# Substitutions in a nanobody against an archaeal baseplate protein

The starting design was a nanobody (VHH) modelled against a baseplate protein from Archaea.

Starting design: QVQLQESGGGLVQPGGSLRLSCAASGLPVSSFNTGWFRQAPGKEREFVAMIEPLLGDTDYADSVKGRFTISRDNGKNTVYLQMDSLKPEDTAVYYCAARRGWRFYSTEPAEYNSWGQGTQVTVSS

Target: MALPKLNIVKHNLILPSTGKKYIFRPFLVKEEKILMMAMESGEATDMIHALRDIITSCVEGDIKVNDLPMFDIEYIFLQLRSRSIGEKTPITYSLENDNCEKVKGANCSYLVEINLDEVQVEKNKDHKDIIDLTKEIKIKMRYPKIEASAEIIGLDGEKLIDKTFSMIGDCMEYIMEREEMHQTSDYSQKEVDDFLNSLSSPQFREIQKFFDTMPKLRKEVTAKCSECGKENKRVLEGLGDFFV

This is the structural model for those sequences.
């Protein structure tokens, strides 16, 4: 006598970057184990691998997870979490130097309940992925992968600067000089770094605007301290803010 | 976690100058956005100036351009706000704030997640 087969309800999602439709199932215990093992390791790369494995396992079809921009991966995981555990999640946070009026010696503890189905990838109407550096030179930008965020976390000083410049260089797809296209994949890392280092501050600021205006998973919340009632407005951005 | 502590506020006459300091601990000032915000009685907290972490470039609210200068001393792990040609409308509590992430320029208080206690600046005759 075979063990019972359990029905799995499937759901639709629409990929923020492309609008392409996919079907997915919720987490099973096997995906929850993958996630828990990655959390116990404490390594950002293990968490990234776990996210990709879970998406590949739960989303049907030809989704190429390694090619997705970071906000797509974040959005897919948010949808998976919503359908697996529930759409409502409590978020608690505190701020430094935010002494609670009622509980002496403690910062306020803000609690807000988020409906994950209401969280969207925010788009900016001023966003452009082709940057005009001069009348003759343009750069085509691509979005960072989720690894970029993980590699920067915990770095400081010169290492942070060096890694951030390297990752900005990785987001340059091609450089157009008048009508001549230079694919950055045809050049060494040093050649791309030298190009970045040759920019003026105003030119580099135009590249920074790409990142400031790119699509982002974010939600503005207003929360109250449960003890003193003080209100706080905060922008939650990225998976780290939504899941602890 | 970054901790921020402001100092340098006080009472000054119109046309005077003050320099505010924001001492940071826990993380280098070169690893996060630092912004100065101010809040007058009965008003919302408003953007004054910021310095981005990567190149140390700056941005200012229109109301303070040419009068205020934000700067950073990495060796002392401190961000400064030099305030010149002060006016009565500059009277407020001044806060420094910090933010990390893939955002280089931010003028919205809700995007900053570490704050100092604030320092009072009063400009009156």
């Amino acid at each position: 006598m075979a063990l019972p087969k359990l029905n799995i309800v499937k759901h639709n999602l629409i990929l923020p970057s492309t609008g392409k439709k996919y079907i997915f199932r919720p987490f099973l215990v096997k995906e929850e184990k993958i996630l828990m093992m990655a959390m116990e390791s404490g390594e950002a790369t293990d968490m990234i691998h776990a996210l990709r494995d879970i998406i590949t396992s739960c989303v049907e079809g030809d989704i190429k997870v390694n090619d997705l921009p970071m906000f797509d991966i974040e959005y897919i995981f948010l949808q998976l979490r919503s359908r697996s555990i529930g759409e409502k999640t409590p978020i608690t946070y505190s701020l430094e130097n935010d002494n609670c009026e009622k509980v002496k010696g403690a910062n306020c503890s803000y609690l807000v309940e988020i409906n994950l189905d209401e969280v969207q990838v925010e788009k900016n109407k001023d966003h452009k992925d082709i940057i005009d550096l001069t009348k003759e030179i343009k750069i085509k930008m691509r979005y960072p992968k989720i690894e970029a965020s993980a590699e920067i976390i915990g770095l400081d000083g010169e290492k942070l600067i060096d890694k951030t410049f390297s990752m900005i260089g990785d987001c340059m797809e091609y450089i157009m000089e008048r009508e001549e296209m230079h694919q950055t994949s045809d050049y060494s890392q040093k050649e791309v770094d030298d190009f970045l280092n040759s920019l003026s501050s105003p030119q580099f600021r135009e590249i920074q605007k790409f990142f400031d205006t790119m699509p982002k998973l974010r939600k503005e919340v207003t929360a109250k301290c449960s003890e003193c009632g003080k209100e706080n407005k905060r922008v939650l951005e990225g998976l780290g803010d939504f899941f602890v | 976690q970054v901790q921020l502590q402001e100092s340098g506020g006080g009472l000054v006459q119109p046309g005077g100058s003050l320099r505010l300091s924001c001492a940071a601990s826990g993380l280098p000032v070169s690893s996060f956005n630092t912004g100065w915000f101010r809040q007058a009685p009965g008003k919302e907290r408003e953007f004054v100036a910021m310095i981005e972490p990567l190149l140390g470039d700056t941005d200012y609210a229109d109301s303070v351009k040419g009068r205020f200068t934000i700067s950073r001393d990495n060796g002392k792990n401190t961000v400064y706000l030099q305030m010149d040609s002060l006016k009565p409308e500059d009277t407020a509590v001044y806060y420094c704030a910090a933010r990390r992430g893939w955002r280089f320029y931010s003028t919205e208080p809700a995007e900053y997640n570490s704050w100092g206690q604030g320092t009072q600046v009063t400009v009156s005759s």

Numbering runs sequentially along each chain, not by an antibody scheme. All structures and effects on binding were computed, not measured.

The binder's CDR2 laid L54 and L55 on a largely hydrophobic helical patch around target F204. In CDR3, W102 sat among target residues including M70, M167, F211 and M214, while R103, F104 and Y105 gathered around target D212. Binder A110 and E111 met the target strand carrying V235, and the framework reached target N97.

1. N113T changed a CDR3 asparagine that only grazed target L95 and R234. The mutant was predicted to bind far less tightly than the running best, the starting design. It had no reliable pose, and the sparse original contacts did not explain so large a loss.

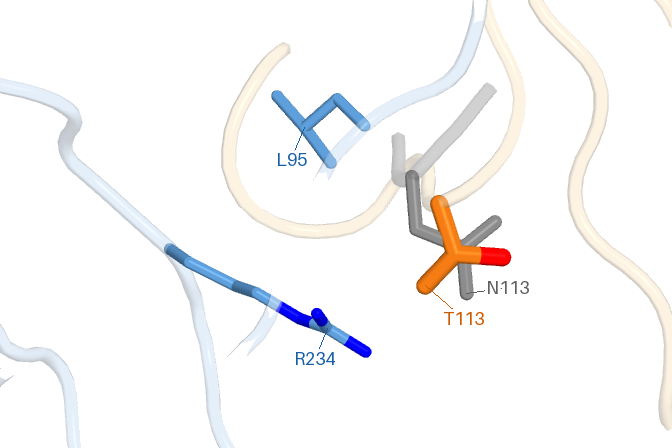
N113T near target L95 and R234, with the old side chain gray, the new one orange and target residues blue. Each close-up shows one of several predicted models, with close polar atoms joined by dashes; the text counts only contacts that most of the models share.

2. L55F put an aromatic ring in place of the CDR2 leucine resting against target F204. The predicted outcome for engagement of the target was a large loss. No trustworthy placement emerged, but the rigid ring may have been too bulky for the space.

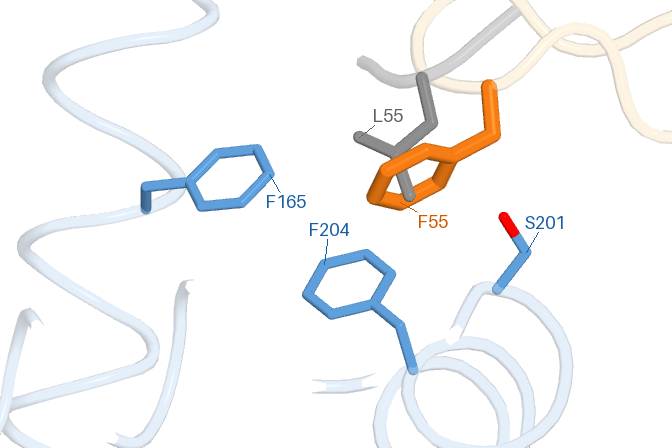
L55F with target F165, S201 and F204.

3. F104A/Y105S removed two CDR3 rings. Binder F104 had lain against target Q208, F211 and D212, while Y105 had packed against and hydrogen-bonded to target R205 and Q208. With this pair, modelled binding got much worse, and the pose was uncertain. Lost aromatic packing was a plausible cause, though the two effects could not be separated.

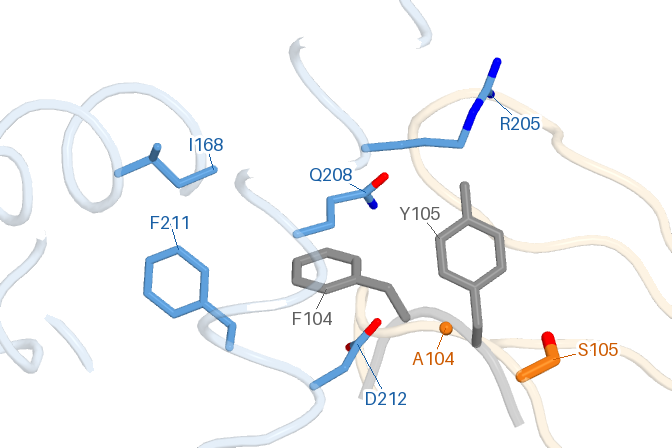
F104A/Y105S with target I168, R205, Q208, F211 and D212.

4. Y105N changed only the tyrosine lying against target R205 and Q208. The prediction was a large loss of affinity, with no dependable pose. Asparagine can still form hydrogen bonds, so the ring's reach and surface were probably what the site missed.

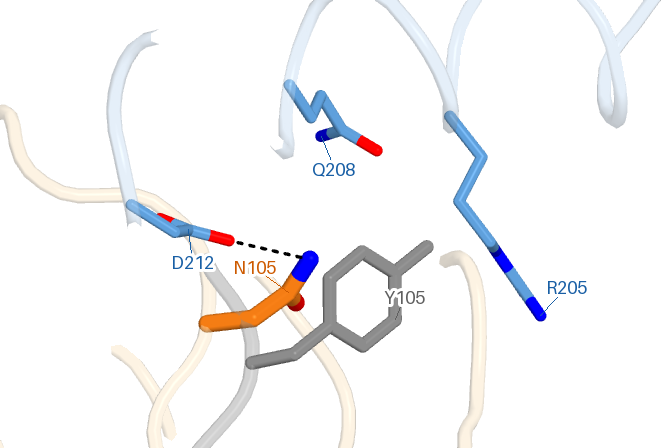
Y105N beside target R205, Q208 and D212.

5. R103Y replaced an arginine that formed a salt bridge with target E237 and a hydrogen bond to the D212 backbone, but also lay near the target's positive K216 and R218. This mutant was expected to bind much more weakly than the running best. Its placement was unresolved, and a bulky ring may have suited these charged surroundings poorly.

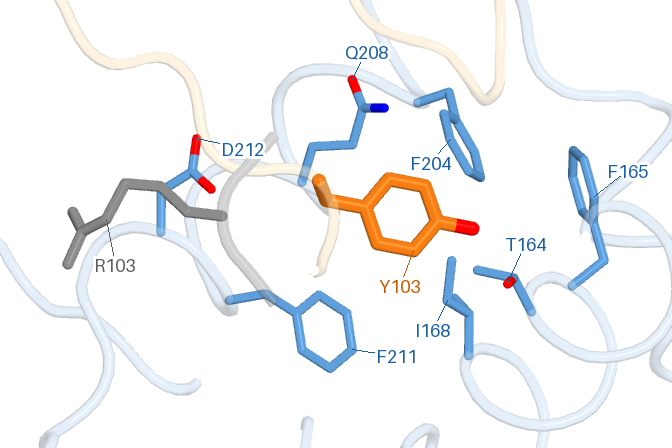
R103Y laid onto the earlier design's pose, with target residues including F204, Q208, F211 and D212.

6. F104L exchanged the ring against target Q208, F211 and D212 for a smaller, branched side chain. The computed result for target engagement was a steep loss. No firm pose was found, but the result suggested that hydrophobicity alone could not replace phenylalanine's size and flat shape.

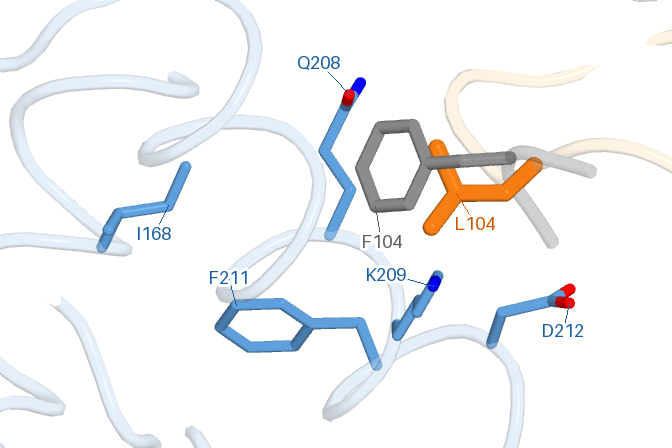
F104L among target I168, Q208, K209, F211 and D212.

7. L55Y placed a tyrosine where the binder's leucine touched target F204. Here, predicted binding got far worse, and the complex could not be modelled with confidence. Together with L55F, this pointed to a site with little room for a ring.

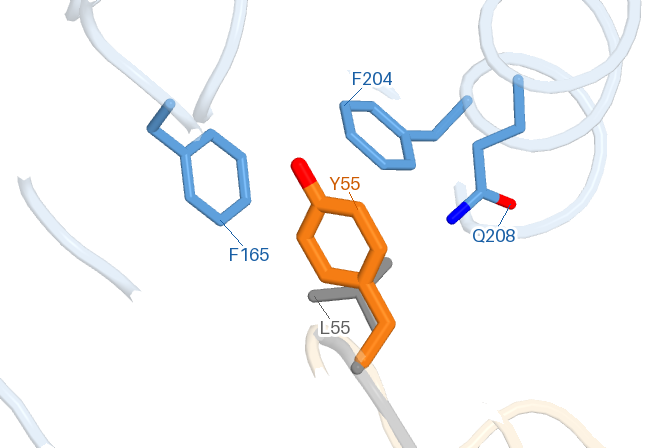
L55Y laid onto the earlier design's pose, with target F165, F204 and Q208.

8. E111F replaced the CDR3 glutamate that paired with target R218 and rested on V235. The predicted outcome was a sharp drop in affinity. The pose was unreliable, but phenylalanine cannot form a salt bridge, which likely contributed. The starting design remained the running best.

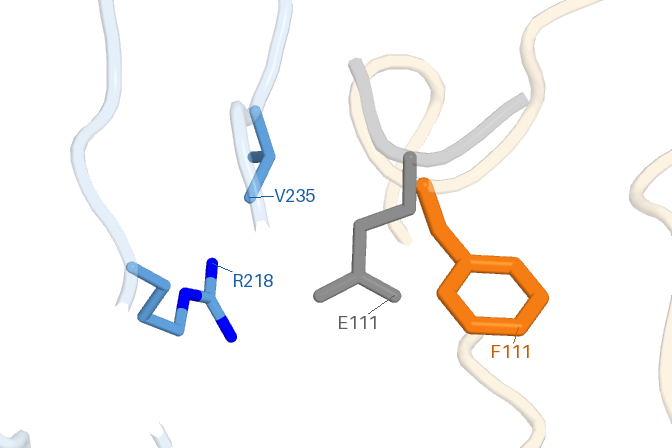
E111F laid onto the earlier design's pose, with target R218 and V235.

9. R103T/Y105F shortened the residue lying among target D212, K216, R218 and E237, and removed the hydroxyl from the ring against target R205 and Q208. The mutant was predicted to bind more tightly than the running best, and both substitutions were carried forward. Binder T103 rested on target D212, while F105 kept the ring packing and the backbone hydrogen bond to D212. The tyrosine's side-chain hydrogen bonds and the arginine's salt bridge disappeared, as did binder W102's contact with target A148. Relief of charge repulsion may have outweighed these losses, though neither substitution was tested alone.

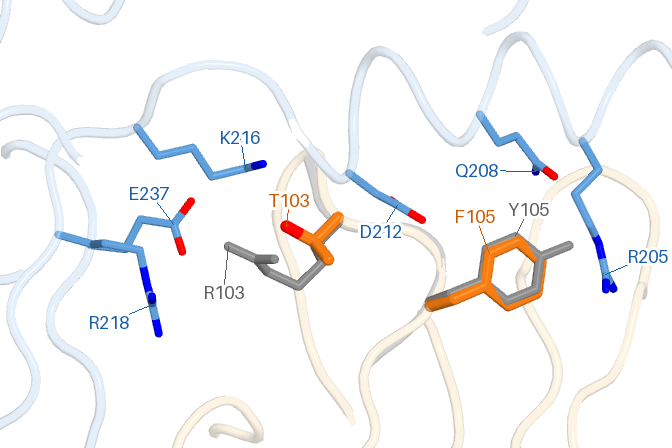
R103T/Y105F with target R205, Q208, D212, K216, R218 and E237.

10. E52D/T103R shortened a CDR2 glutamate that hydrogen-bonded to target Q208, and restored arginine where threonine touched target D212. The modelled effect on engagement was a large loss, with no credible pose. Aspartate may have fallen short of Q208, or arginine may have renewed the repulsion, but the pair left the cause open.

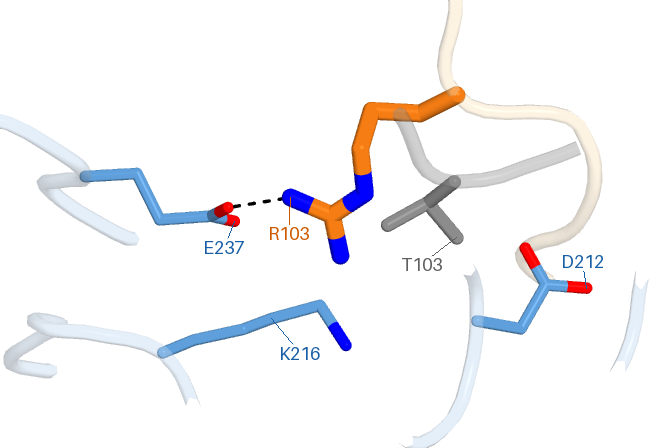
The T103R substitution of E52D/T103R, with target D212, K216 and E237.

11. G101Y added a large side chain at a CDR3 glycine that had no lasting target contact. With this substitution, computed binding got much worse. The mutant could not be placed reliably, perhaps because the loop needed glycine's small size or backbone freedom.

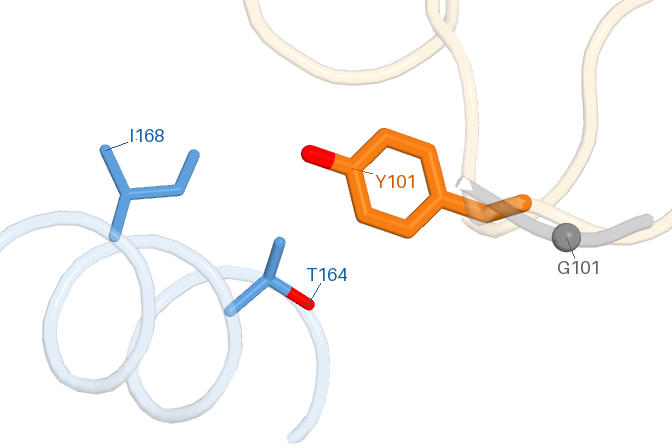
G101Y laid onto the earlier design's pose, with target T164 and I168.

12. N113R put a long, positive side chain where asparagine had only brushed target L95 and R234. The prediction was a large gain of affinity, and this mutant became the running best. Binder R113 formed a salt bridge with target D241, hydrogen-bonded to the V235 backbone and lay against R234 despite their like charges. Elsewhere, binder S31 gained a hydrogen bond to the target G157 backbone, and binder D59 a salt bridge with target R205. Arginine's reach and charge probably supplied what neither asparagine nor threonine could.

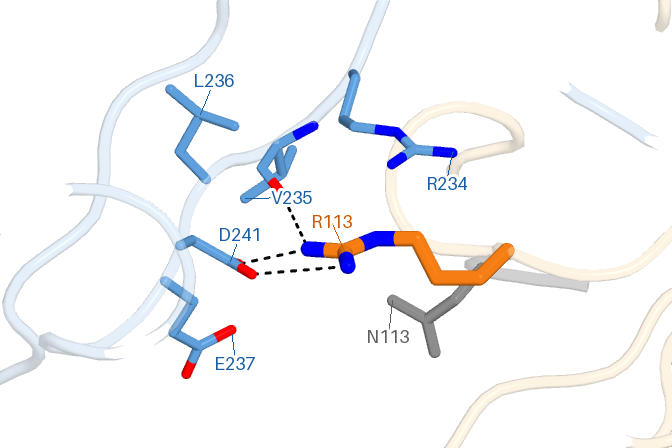
N113R with target R234, V235, L236, E237 and D241.

13. G101Y was tried on the design now carrying R113, where the glycine still made no steady contact. The mutant was predicted to bind far less tightly than the running best. This time the tyrosine could be placed, against target L160. That contact apparently did not repay the cost of replacing glycine, which may have lain in the loop's shape.

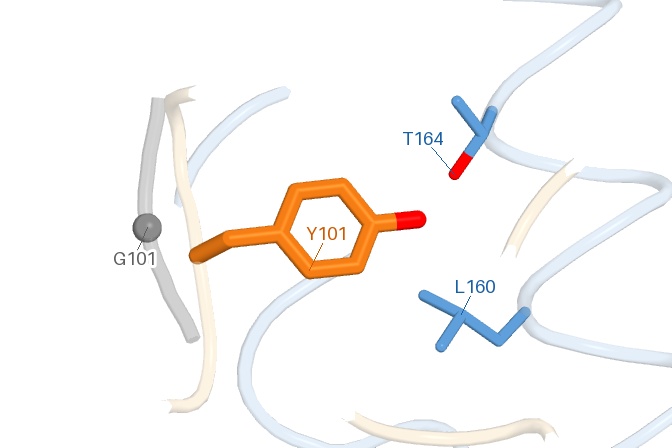
G101Y beside target L160 and T164.

14. T103D introduced a negative charge where threonine rested on target D212. The predicted outcome for engagement was a loss. The aspartate formed salt bridges with target K216 and R218 but also lay near the acidic D212 and E237. Binder R99 gained a salt bridge with target E237, while binder S31 lost its bond to target G157. With both signs of charge nearby, either sign at binder position 103 probably met some repulsion.

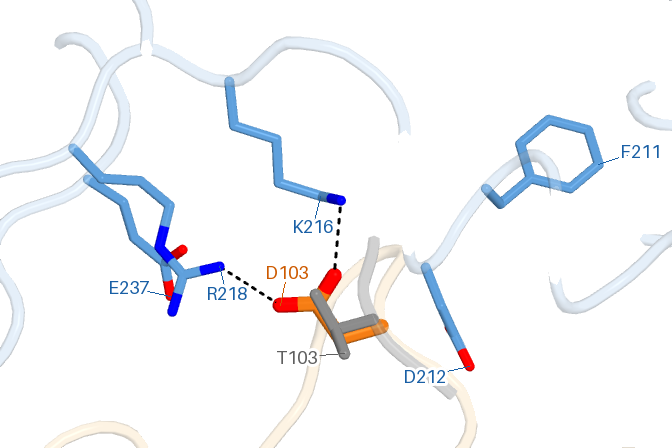
T103D among target F211, D212, K216, R218 and E237.

15. P53F replaced a CDR2 proline that scarcely reached target I161. With this change, modelled binding got better, and the substitution was kept. Binder F53 lay against target L160 and T164, probably extending the hydrophobic contact made by its neighbours L54 and L55.

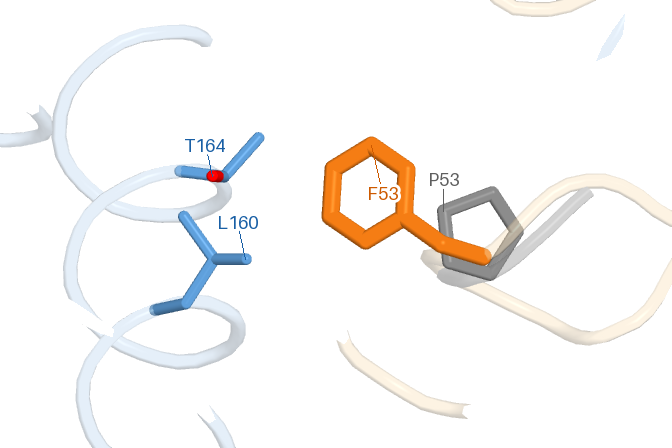
P53F beside target L160 and T164.

The best design overall carried P53F/R103T/Y105F/N113R. It was predicted to bind far better than the starting design, and its interface was modelled with confidence.

Final design: QVQLQESGGGLVQPGGSLRLSCAASGLPVSSFNTGWFRQAPGKEREFVAMIEFLLGDTDYADSVKGRFTISRDNGKNTVYLQMDSLKPEDTAVYYCAARRGWTFFSTEPAEYRSWGQGTQVTVSS

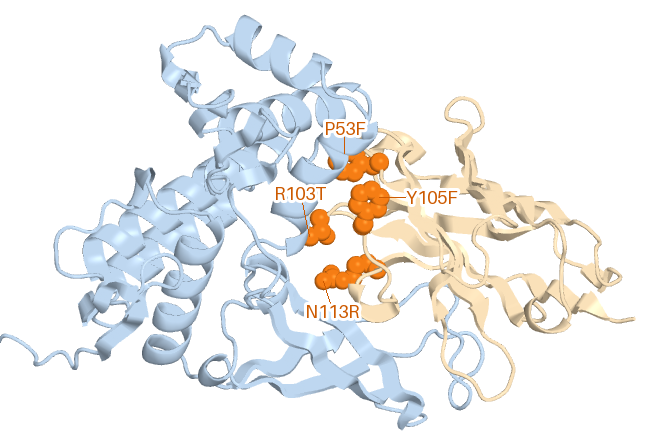
The final complex, with the target pale blue, the binder pale orange and the side chains that differ from the start as orange spheres.

Against this target, the predictions favored hydrophobic packing on the helices, with charge pairs beside it. In the binder's CDR2, that meant phenylalanine at 53 against target L160 and T164, and leucine at 55 against target F165 and F204. In CDR3, it meant aromatic rings at 104 and 105 along the target's R205 to D212 stretch, with no need for a hydroxyl at 105. Binder L54 and W102 made broad hydrophobic contacts but were never varied.

The predictions also favored glutamate at binder 111 facing target R218, and arginine at 113 reaching target D241. A small, neutral threonine appeared to suit the mixed charges around binder 103, although its gain came together with Y105F. They argued against rings at binder 55, 101, 103 and 111, smaller nonaromatic residues at 104 and 105, aspartate at 103, threonine at 113 and the E52D/T103R pair.